Scientist: The target is holo-[acyl-carrier-protein] synthase from Streptococcus pyogenes: MIVGHGIDLQEISAIEKVYQRNPRFAQKILTEQELAIFESFPYKRRLSYLAGRWSGKEAFAKAIGTGIGRLTFQDIEILNDVRGCPILTKSPFKGNSFISISHSGNYVQASVILEDKK

The starting antibody Fv, numbered sequentially along each chain, is: VH: QVQLVQSGAEVKKPGASVKVSCKASGYDFTEGAIHWVRQAPGQGLEWMGRILPSSGLTKYAPRLQDRVTMTRDTSTSTVYMELSSLRSEDTAVYYCARDEIDEQTEVLSIAYWGQGTTVTVSS VL: DVVMTQSPLSLPVTLGQPASISCKSSQSLELIEGLYALNWFQQRPGQSPRRLIYKASTRSSGVPDRFSGSGSGTDFTLKISRVEAEDVGVYYCMQGLYFPYTFGQGTRLEIK

Predicted structure:
Amino acid sequence: MIVGHGIDLQEISAIEKVYQRNPRFAQKILTEQELAIFESFPYKRRLSYLAGRWSGKEAFAKAIGTGIGRLTFQDIEILNDVRGCPILTKSPFKGNSFISISHSGNYVQASVILEDKK
Amino acid sequence: QVQLVQSGAEVKKPGASVKVSCKASGYDFTEGAIHWVRQAPGQGLEWMGRILPSSGLTKYAPRLQDRVTMTRDTSTSTVYMELSSLRSEDTAVYYCARDEIDEQTEVLSIAYWGQGTTVTVSS
Amino acid sequence: DVVMTQSPLSLPVTLGQPASISCKSSQSLELIEGLYALNWFQQRPGQSPRRLIYKASTRSSGVPDRFSGSGSGTDFTLKISRVEAEDVGVYYCMQGLYFPYTFGQGTRLEIK
Repeated sequence: MIVGHGIDLQEISAIEKVYQRNPRFAQKILTEQELAIFESFPYKRRLSYLAGRWSGKEAFAKAIGTGIGRLTFQDIEILNDVRGCPILTKSPFKGNSFISISHSGNYVQASVILEDKK
Repeated sequence: QVQLVQSGAEVKKPGASVKVSCKASGYDFTEGAIHWVRQAPGQGLEWMGRILPSSGLTKYAPRLQDRVTMTRDTSTSTVYMELSSLRSEDTAVYYCARDEIDEQTEVLSIAYWGQGTTVTVSS
Repeated sequence: DVVMTQSPLSLPVTLGQPASISCKSSQSLELIEGLYALNWFQQRPGQSPRRLIYKASTRSSGVPDRFSGSGSGTDFTLKISRVEAEDVGVYYCMQGLYFPYTFGQGTRLEIK
């Protein structure tokens, strides 16, 4: 049974402005594993990655329904599977989680669906 | 070609410090972590820690965290590893090594190694 | 810390014959289903380590196809289908999932 759905849309240029003003912003959003991946990319790819991970974590927070105040971004981790598709690898939700992240021009969108195993 | 060139051999007395350099070339220095790994004579490999050259953030092995410091200078594309309060058991070859990212899965793994720097600690 | 256990520690092999090295971890190295943070390195006498295999089974560029990696979860294997003289050295597995990263003890491959 689906118990939550969240979407989030982010403007990459807006993320860039926040990041340029405070580069430590990435450290607040990304886990240690995500941050190492982020820093392995060229600058433009870093921004796309950061925006995608932020969008994914925001979409998760919306899907679970508790709001961001009860979660930190460090409680949520999104890595790639063998096919290169994003997967939630760390989260407080105990059921099945599904995520998709799409980029188009200056925008990134994430969708998260939560399914109870019952 | 990715190259990591390390500073020369060092001989130190117990209680001293050593600072080993690792100069990177052939890629954008800010892209990818640099790890430090040591190998005592006739022994295996021990991971000491890593630095992210863009941010300067470090992660150290807990056994060494009180004695190891890693820094970088982006203007010279160089990382440094400093080990303080040296003991005879710190005698080893010290390697720097760079991560490589897999484009599809984004898995990181150590791929490129420096030539090693021999550090000898003796009274 | 994650303990990486290699066997055998010493591996004498006749030229042209196969060799197999086991690596077992104290914890699962699965990042995601089918994706493992397990690496294999070769260290020839007097040289720096060289990456052979990453993601448990992916051969690095320039590594001969006689080298192969396999395994899942906690059990991993490096195989050399036909040992050549240049394969003499020490082979290490390494886990790259949990800090601190840890290596196996090493397997010394020698020609009998």

Colleague: Every structure and binding effect discussed here is computed, not measured.

Scientist: The first mutant has phenylalanine in place of VH Leu52, which rests against target Leu35, Ala36 and Glu39, and isoleucine in place of VL Leu35, which touches target Val82. Does it weaken or strengthen the predicted association?

Colleague: It does neither, so the starting design remains the incumbent. The phenylalanine loses target Leu35 while the isoleucine adds target Asp81; gains and losses may cancel.

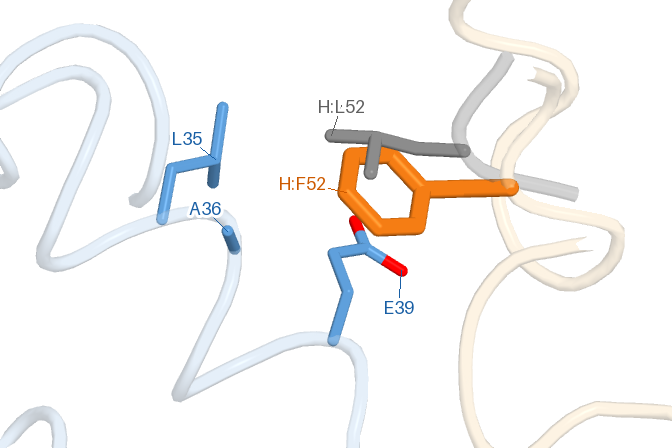
Phenylalanine (orange) in place of VH Leu52 (gray), with target Leu35, Ala36 and Glu39 (blue). In every panel, a dashed line is a polar contact in that particular model; some don't hold up in repeat predictions, and the text doesn't count them.

Scientist: Take glycine in place of VH Ala33, which has no steady target contact. Mutant and incumbent are predicted to bind about equally: true or false?

Colleague: False; the mutant is far worse, with no reliable pose. Perhaps alanine's methyl group helps shape CDR-H1, which glycine would loosen.

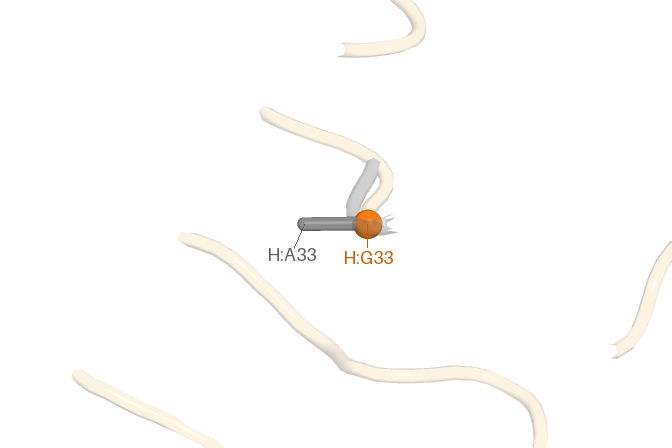
Glycine in place of VH Ala33, with the old binder overlaid on the new pose.

Scientist: VH Gln104 hydrogen-bonds to target Asn80 and Arg83, and lies against the latter. Is tyrosine in its place favourable or unfavourable for predicted binding?

Colleague: Unfavourable. Its backbone still bonds to Asn80, but the Arg83 contacts go, and VH Ile101 leaves target Ile37. The ring may fit this loop poorly.

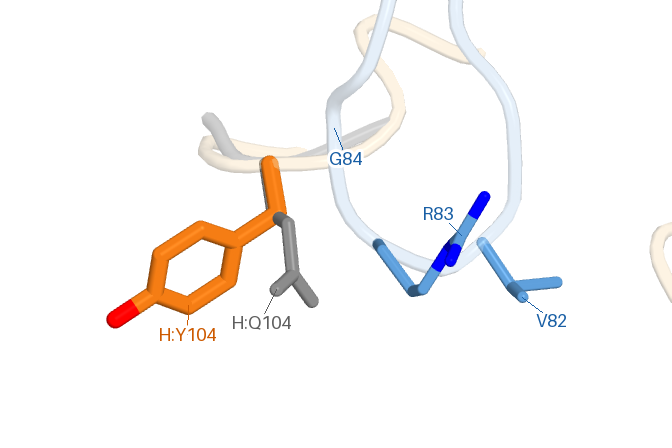
Tyrosine in place of VH Gln104, with target Val82, Arg83 and Gly84.

Scientist: Consider aspartate in place of VH Glu31, which lies against target Phe41 and Pro42, with isoleucine in place of VL Leu35, beside target Val82. Is the modelled association weaker or stronger?

Colleague: Much weaker, and no trustworthy pose emerges. The isoleucine is tolerated in the first mutant, so suspicion falls on the shorter aspartate, though it isn't isolated.

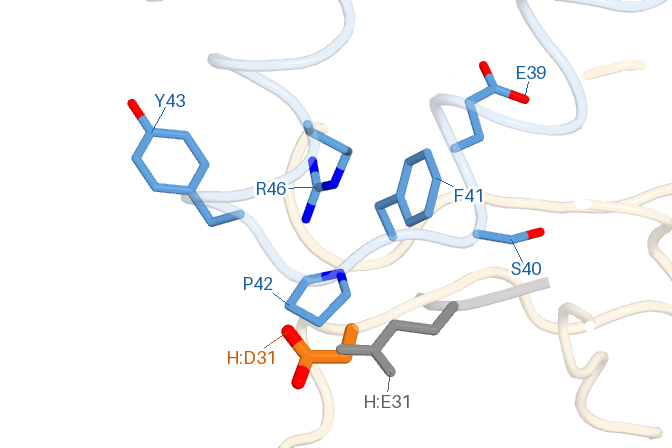
Aspartate in place of VH Glu31, with target residues including Phe41, Pro42 and Arg46.

Scientist: Next is asparagine in place of VL Leu31, which grazes target Gln33, Leu79 and Thr89. Predicted binding stays about equal: true or false?

Colleague: False; it is far worse, and the binder cannot be placed with confidence. Such faint contacts don't explain that; the leucine may support CDR-L1 itself.

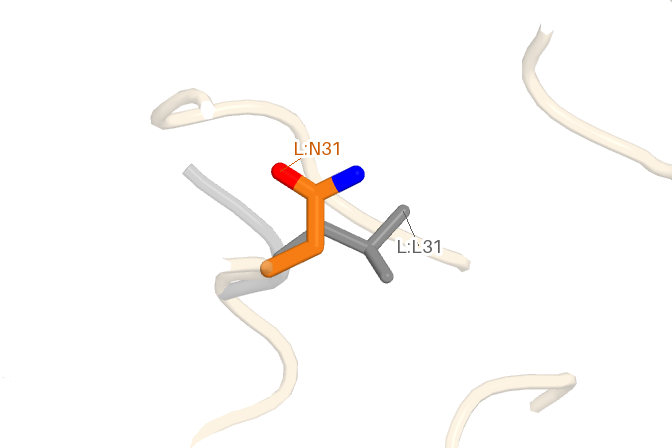
Asparagine in place of VL Leu31, with the old binder overlaid on the new pose.

Scientist: VH Ile101 sits against target Ile37, Ser40 and Phe41. Say whether phenylalanine in its place is expected to favour binding.

Colleague: It is strongly unfavourable, leaving no dependable pose. This patch is largely hydrophobic, but probably lacks room for a rigid ring.

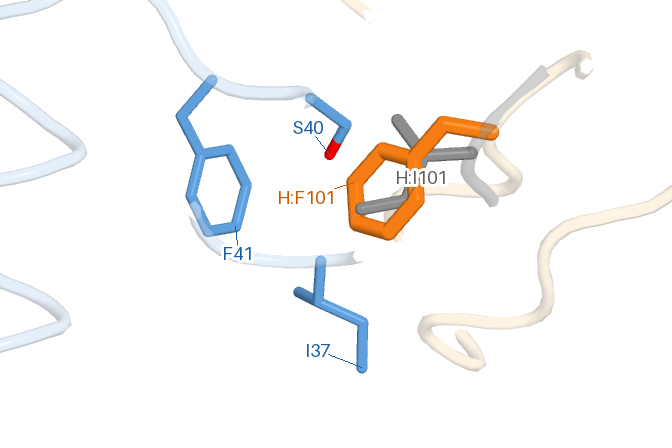
Phenylalanine in place of VH Ile101, with target Ile37, Ser40 and Phe41.

Scientist: Now phenylalanine in place of VH Leu52 returns, with alanine in place of VL Ile32 and lysine in place of VL Glu33. That isoleucine touches target Leu79, Asn80, Asp81, Ile87 and Thr89; the glutamate skims target Val82. Does the predicted association weaken or strengthen?

Colleague: It strengthens greatly, making this the incumbent. The phenylalanine covers target Leu35, Ala36 and Glu39, as leucine did, while the alanine and lysine make only glancing contact. VH Arg50 gains a salt bridge to target Glu32, and the VL Leu97 backbone bonds to target Gln33. A trimmer, less acidic CDR-L1 may settle better near target Asp81, but no single substitution can take credit.

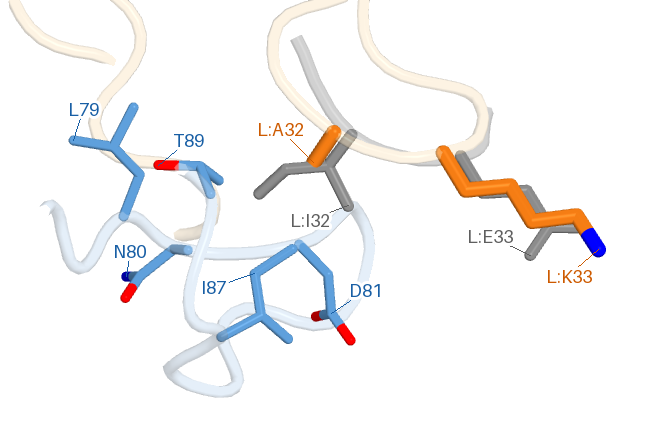
Alanine and lysine in place of VL Ile32 and Glu33, with target Leu79, Asn80, Asp81, Ile87 and Thr89.

Scientist: Put leucine in place of VL Ala37, which has no lasting target contact. Is it true that modelled binding about equals the new incumbent's?

Colleague: No, it is worse. The leucine makes no steady contact either, although VL Leu31 now presses on target Gln33 and Leu79. The contacts don't explain the loss.

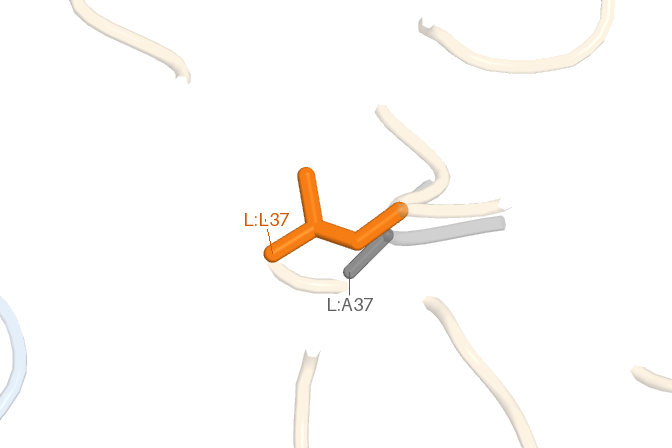
Leucine in place of VL Ala37.

Scientist: VH Ser55 hydrogen-bonds to target Glu39. Is asparagine in its place favourable or unfavourable for computed binding?

Colleague: Neither; it looks neutral, and serine stays. Asparagine also bonds to Glu39, so either small donor seems to serve.

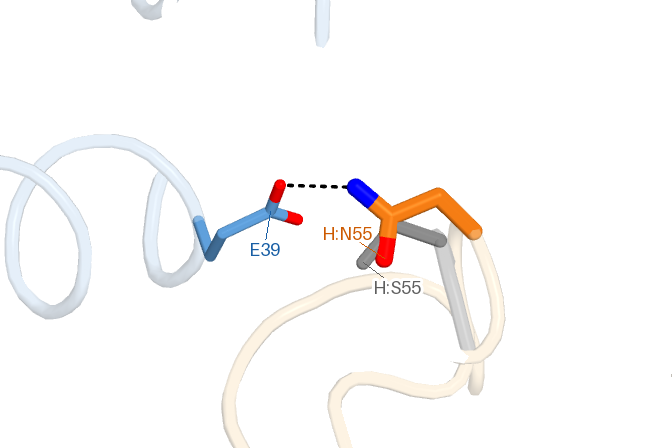
Asparagine in place of VH Ser55, with target Glu39.

Scientist: This mutant has aspartate in place of VH Glu31, glycine in place of VH Ser54 and leucine in place of VH Glu106. The serine bonds to target Glu39; Glu106 touches target Ile37, Phe41 and Asn80 and pairs with target Arg53. Is the predicted association weaker or stronger?

Colleague: Weaker. The aspartate trades target Phe41 and Pro42 for a salt bridge to target Arg46, the glycine loses the hydrogen bond, and the leucine keeps only the packing. This mutant alone cannot show which matters.

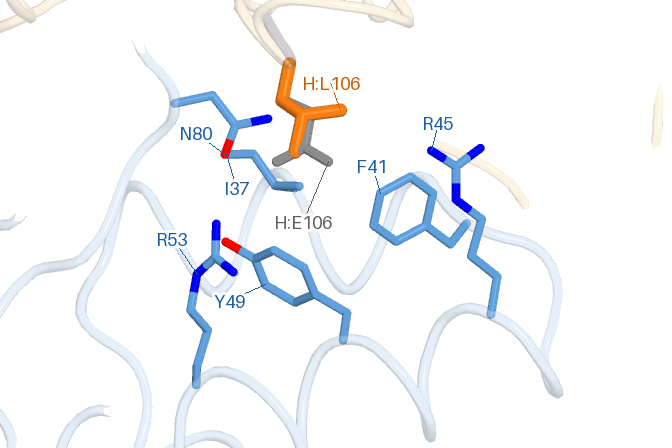
Leucine in place of VH Glu106, with target residues including Ile37, Phe41, Arg53 and Asn80.

Scientist: Combine aspartate in place of VH Glu31 and leucine in place of VH Glu106 with methionine in place of VH Ile101, on target Ile37, Ser40 and Phe41. Predicted binding about matches the incumbent's: true or false?

Colleague: False; it is worse. Methionine keeps those neighbours, but the aspartate holds only target Pro42, and the salt bridges to target Arg53 and Glu32 from VH positions 106 and 50 disappear. Several losses may contribute.

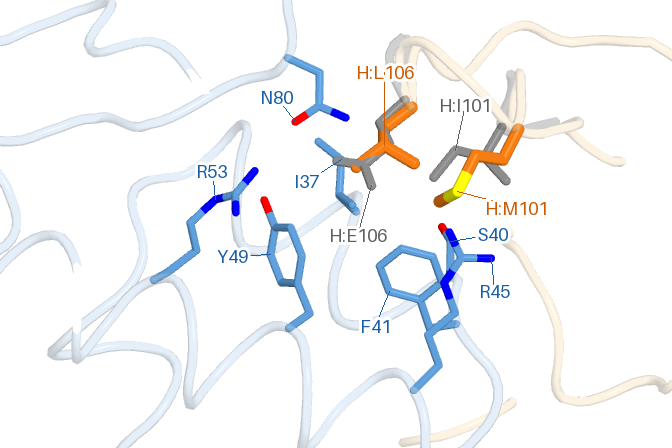
Leucine and methionine in place of VH Glu106 and Ile101, with target residues including Ile37, Ser40 and Phe41.

Scientist: Take aspartate in place of VH Thr30, whose backbone bonds to target Arg46; serine in place of VL Ala32, which brushes target Asn80 and Ile87; and aspartate in place of VL Leu35, on target Val82. Is that favourable or unfavourable for modelled binding?

Colleague: Very unfavourable, although the backbone bond survives and the serine bonds to Asn80. VL Asp35 scarcely reaches Val82 and brings negative charge near target Asp81, a plausible cause.

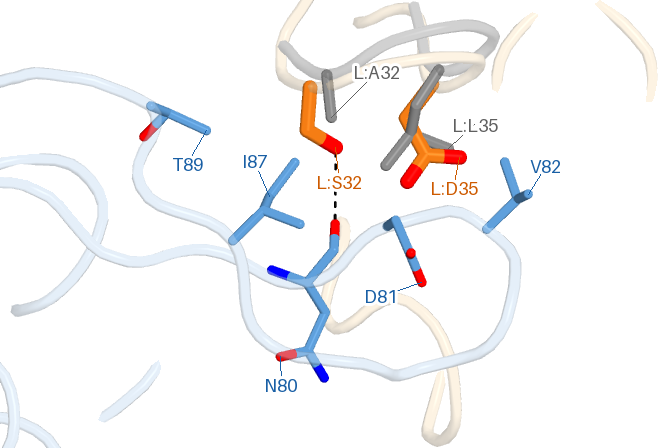
Serine and aspartate in place of VL Ala32 and Leu35, with target Asn80, Asp81, Val82, Ile87 and Thr89.

Scientist: On this incumbent, try aspartate in place of VH Glu31, against target Phe41 and Pro42, with isoleucine in place of VL Leu35, against target Val82. Does the computed association weaken or strengthen?

Colleague: It weakens. The isoleucine adds target Asp81 and the aspartate pairs with target Arg46, but VH Glu103 loses its bridge to target Arg45. The new ion pair may not repay the packing that VH Glu31 provides.

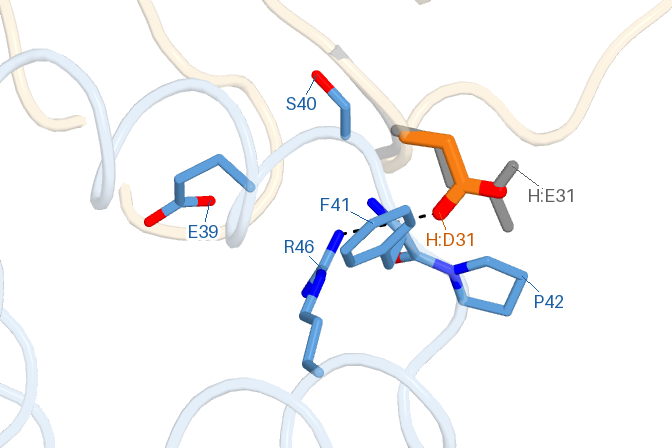
Aspartate in place of VH Glu31, with target Glu39, Ser40, Phe41, Pro42 and Arg46.

Scientist: Next come tryptophan in place of VH Ser54, threonine in place of VH Ile101 and histidine in place of VH Thr105. The originals meet target Glu39, the Ile37 patch and Val82, respectively. Predicted binding is about unchanged: true or false?

Colleague: False; it is worse. Tryptophan reaches target Tyr19, Tyr43 and Arg46, and histidine reaches target Phe41, Arg45 and Asn80, but threonine merely grazes target Ser40. Uncovering Ile37 may outweigh those additions.

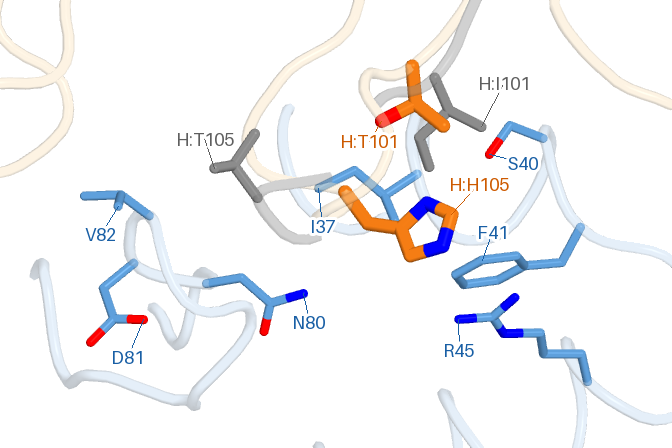
Histidine and threonine in place of VH Thr105 and Ile101, with target residues including Ile37, Ser40, Phe41 and Arg45.

Scientist: Consider isoleucine in place of VH Gln104, which bonds to target Asn80 and Arg83, and leucine in place of VH Glu106, which bonds to target Arg53 and Asn80. Is that favourable or unfavourable for predicted binding?

Colleague: Slightly favourable, and both join the incumbent. The isoleucine keeps the backbone bond to Asn80 and, unlike tyrosine, stays against Arg83. The leucine covers target Ile37, Phe41 and Asn80. Packing seems to matter more here than the lost side-chain bonds.

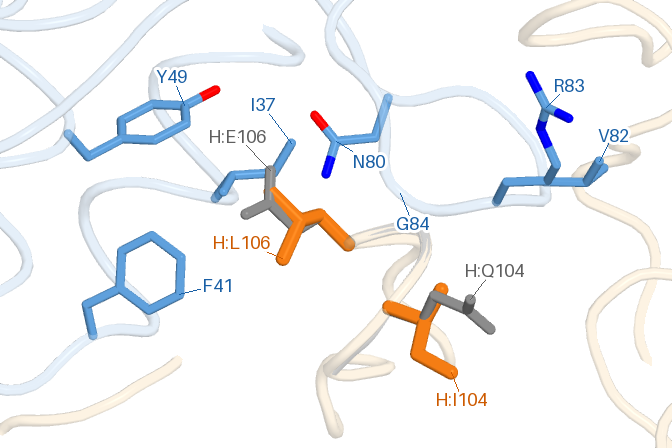
Leucine and isoleucine in place of VH Glu106 and Gln104, with target residues including Ile37, Phe41, Asn80 and Arg83.

Scientist: VH Ser54 hydrogen-bonds to target Glu39. Does glycine in its place, alone, weaken or strengthen the modelled association?

Colleague: It strengthens it slightly and is carried forward. Glycine hardly touches Glu39, so contacts don't explain the gain; perhaps the CDR-H2 turn forms more easily.

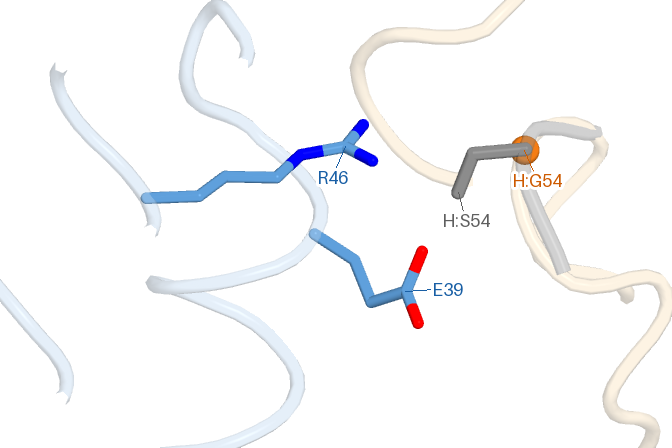
Glycine in place of VH Ser54, with target Glu39 and Arg46.

Scientist: Put glutamine in place of VH Leu106, on target Ile37, Phe41 and Asn80, and leucine in place of VL Ala37, which lacks steady contact. Expected binding stays about equal: true or false?

Colleague: False; it is worse. Glutamine bonds to Asn80 but loses Phe41, and the leucine just brushes target Gln33. That VL substitution is harmful alone, so glutamine's share is uncertain.

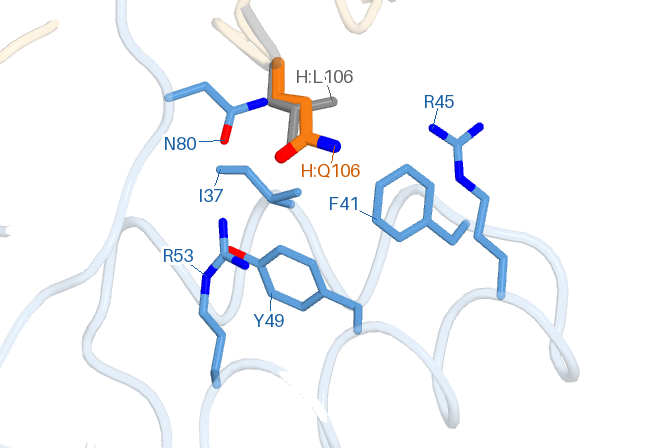
Glutamine in place of VH Leu106, with target residues including Ile37, Phe41 and Asn80.

Scientist: Take tyrosine in place of VH Arg50, which pairs with target Glu32, and phenylalanines in place of VL Ala32, on target Ile87, and VL Gly34, near target Val82. Say whether that is favourable or unfavourable for predicted binding.

Colleague: Strongly unfavourable. The salt bridge goes, as does VL Leu97's bond to target Gln33. VL Phe32 meets target Asp81, Ile87 and Thr89, while VL Phe34 only skims Val82. Lost charge pairing and a crowded CDR-L1 could both contribute.

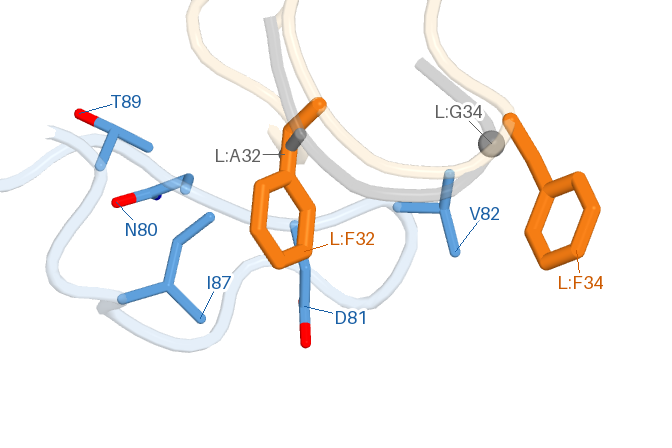
Phenylalanines in place of VL Ala32 and Gly34, with target Asn80, Asp81, Val82, Ile87 and Thr89.

Scientist: Combine aspartate in place of VH Glu31, on target Phe41 and Pro42; isoleucine in place of VL Leu35, on target Asp81 and Val82; and serine in place of VL Thr58, without steady contact. Is the predicted association weaker or stronger?

Colleague: Weaker. Neither VL position changes its contacts, while the aspartate again swaps packing for a bridge to target Arg46, which seems a poor exchange.

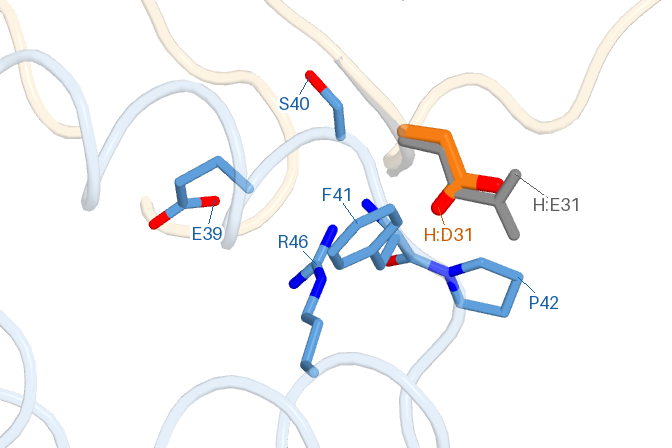
Aspartate in place of VH Glu31, with target Glu39, Ser40, Phe41, Pro42 and Arg46.

Scientist: Which design is best overall?

Colleague: The one with VH Phe52, Gly54, Ile104 and Leu106, plus VL Ala32 and Lys33. It is predicted to bind far better than the start, with a confidently modelled interface: VH: QVQLVQSGAEVKKPGASVKVSCKASGYDFTEGAIHWVRQAPGQGLEWMGRIFPGSGLTKYAPRLQDRVTMTRDTSTSTVYMELSSLRSEDTAVYYCARDEIDEITLVLSIAYWGQGTTVTVSS VL: DVVMTQSPLSLPVTLGQPASISCKSSQSLELAKGLYALNWFQQRPGQSPRRLIYKASTRSSGVPDRFSGSGSGTDFTLKISRVEAEDVGVYYCMQGLYFPYTFGQGTRLEIK

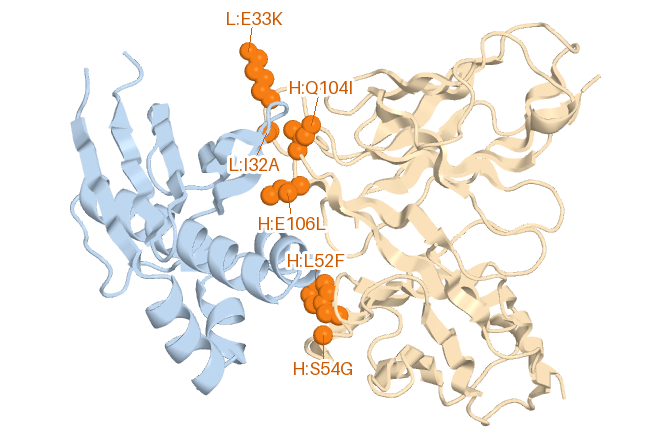
The final complex, with the target pale blue, the binder pale orange and side chains that differ from the start as orange spheres.

Scientist: What does this target want from a binder?

Colleague: The predictions favour aliphatic side chains in CDR-H3: VH Ile101, Leu106 and Leu108 over the patch formed by target Ala36, Ile37 and Phe41, and VH Ile104 against target Arg83. Along the target's helix, they favour positive VH Arg50 and Lys59 facing target Glu32, a hydrophobic residue at VH 52, and a small donor at VH 55 for target Glu39, with glycine slightly preferred at VH 54. VH Glu31 supplies the reach to lie on target Phe41 and Pro42. In CDR-L1, the favoured combination has small VL Ala32, positive VL Lys33 and hydrophobic VL Leu35 on target Val82.

They disfavour phenylalanine at VH 101, tyrosine at VH 104, and every mutant containing aspartate at VH 31, though that substitution never appears alone. They also favour preserving VH Ala33, VL Leu31 and VL Ala37, which hardly meet the target but may hold the loops in shape.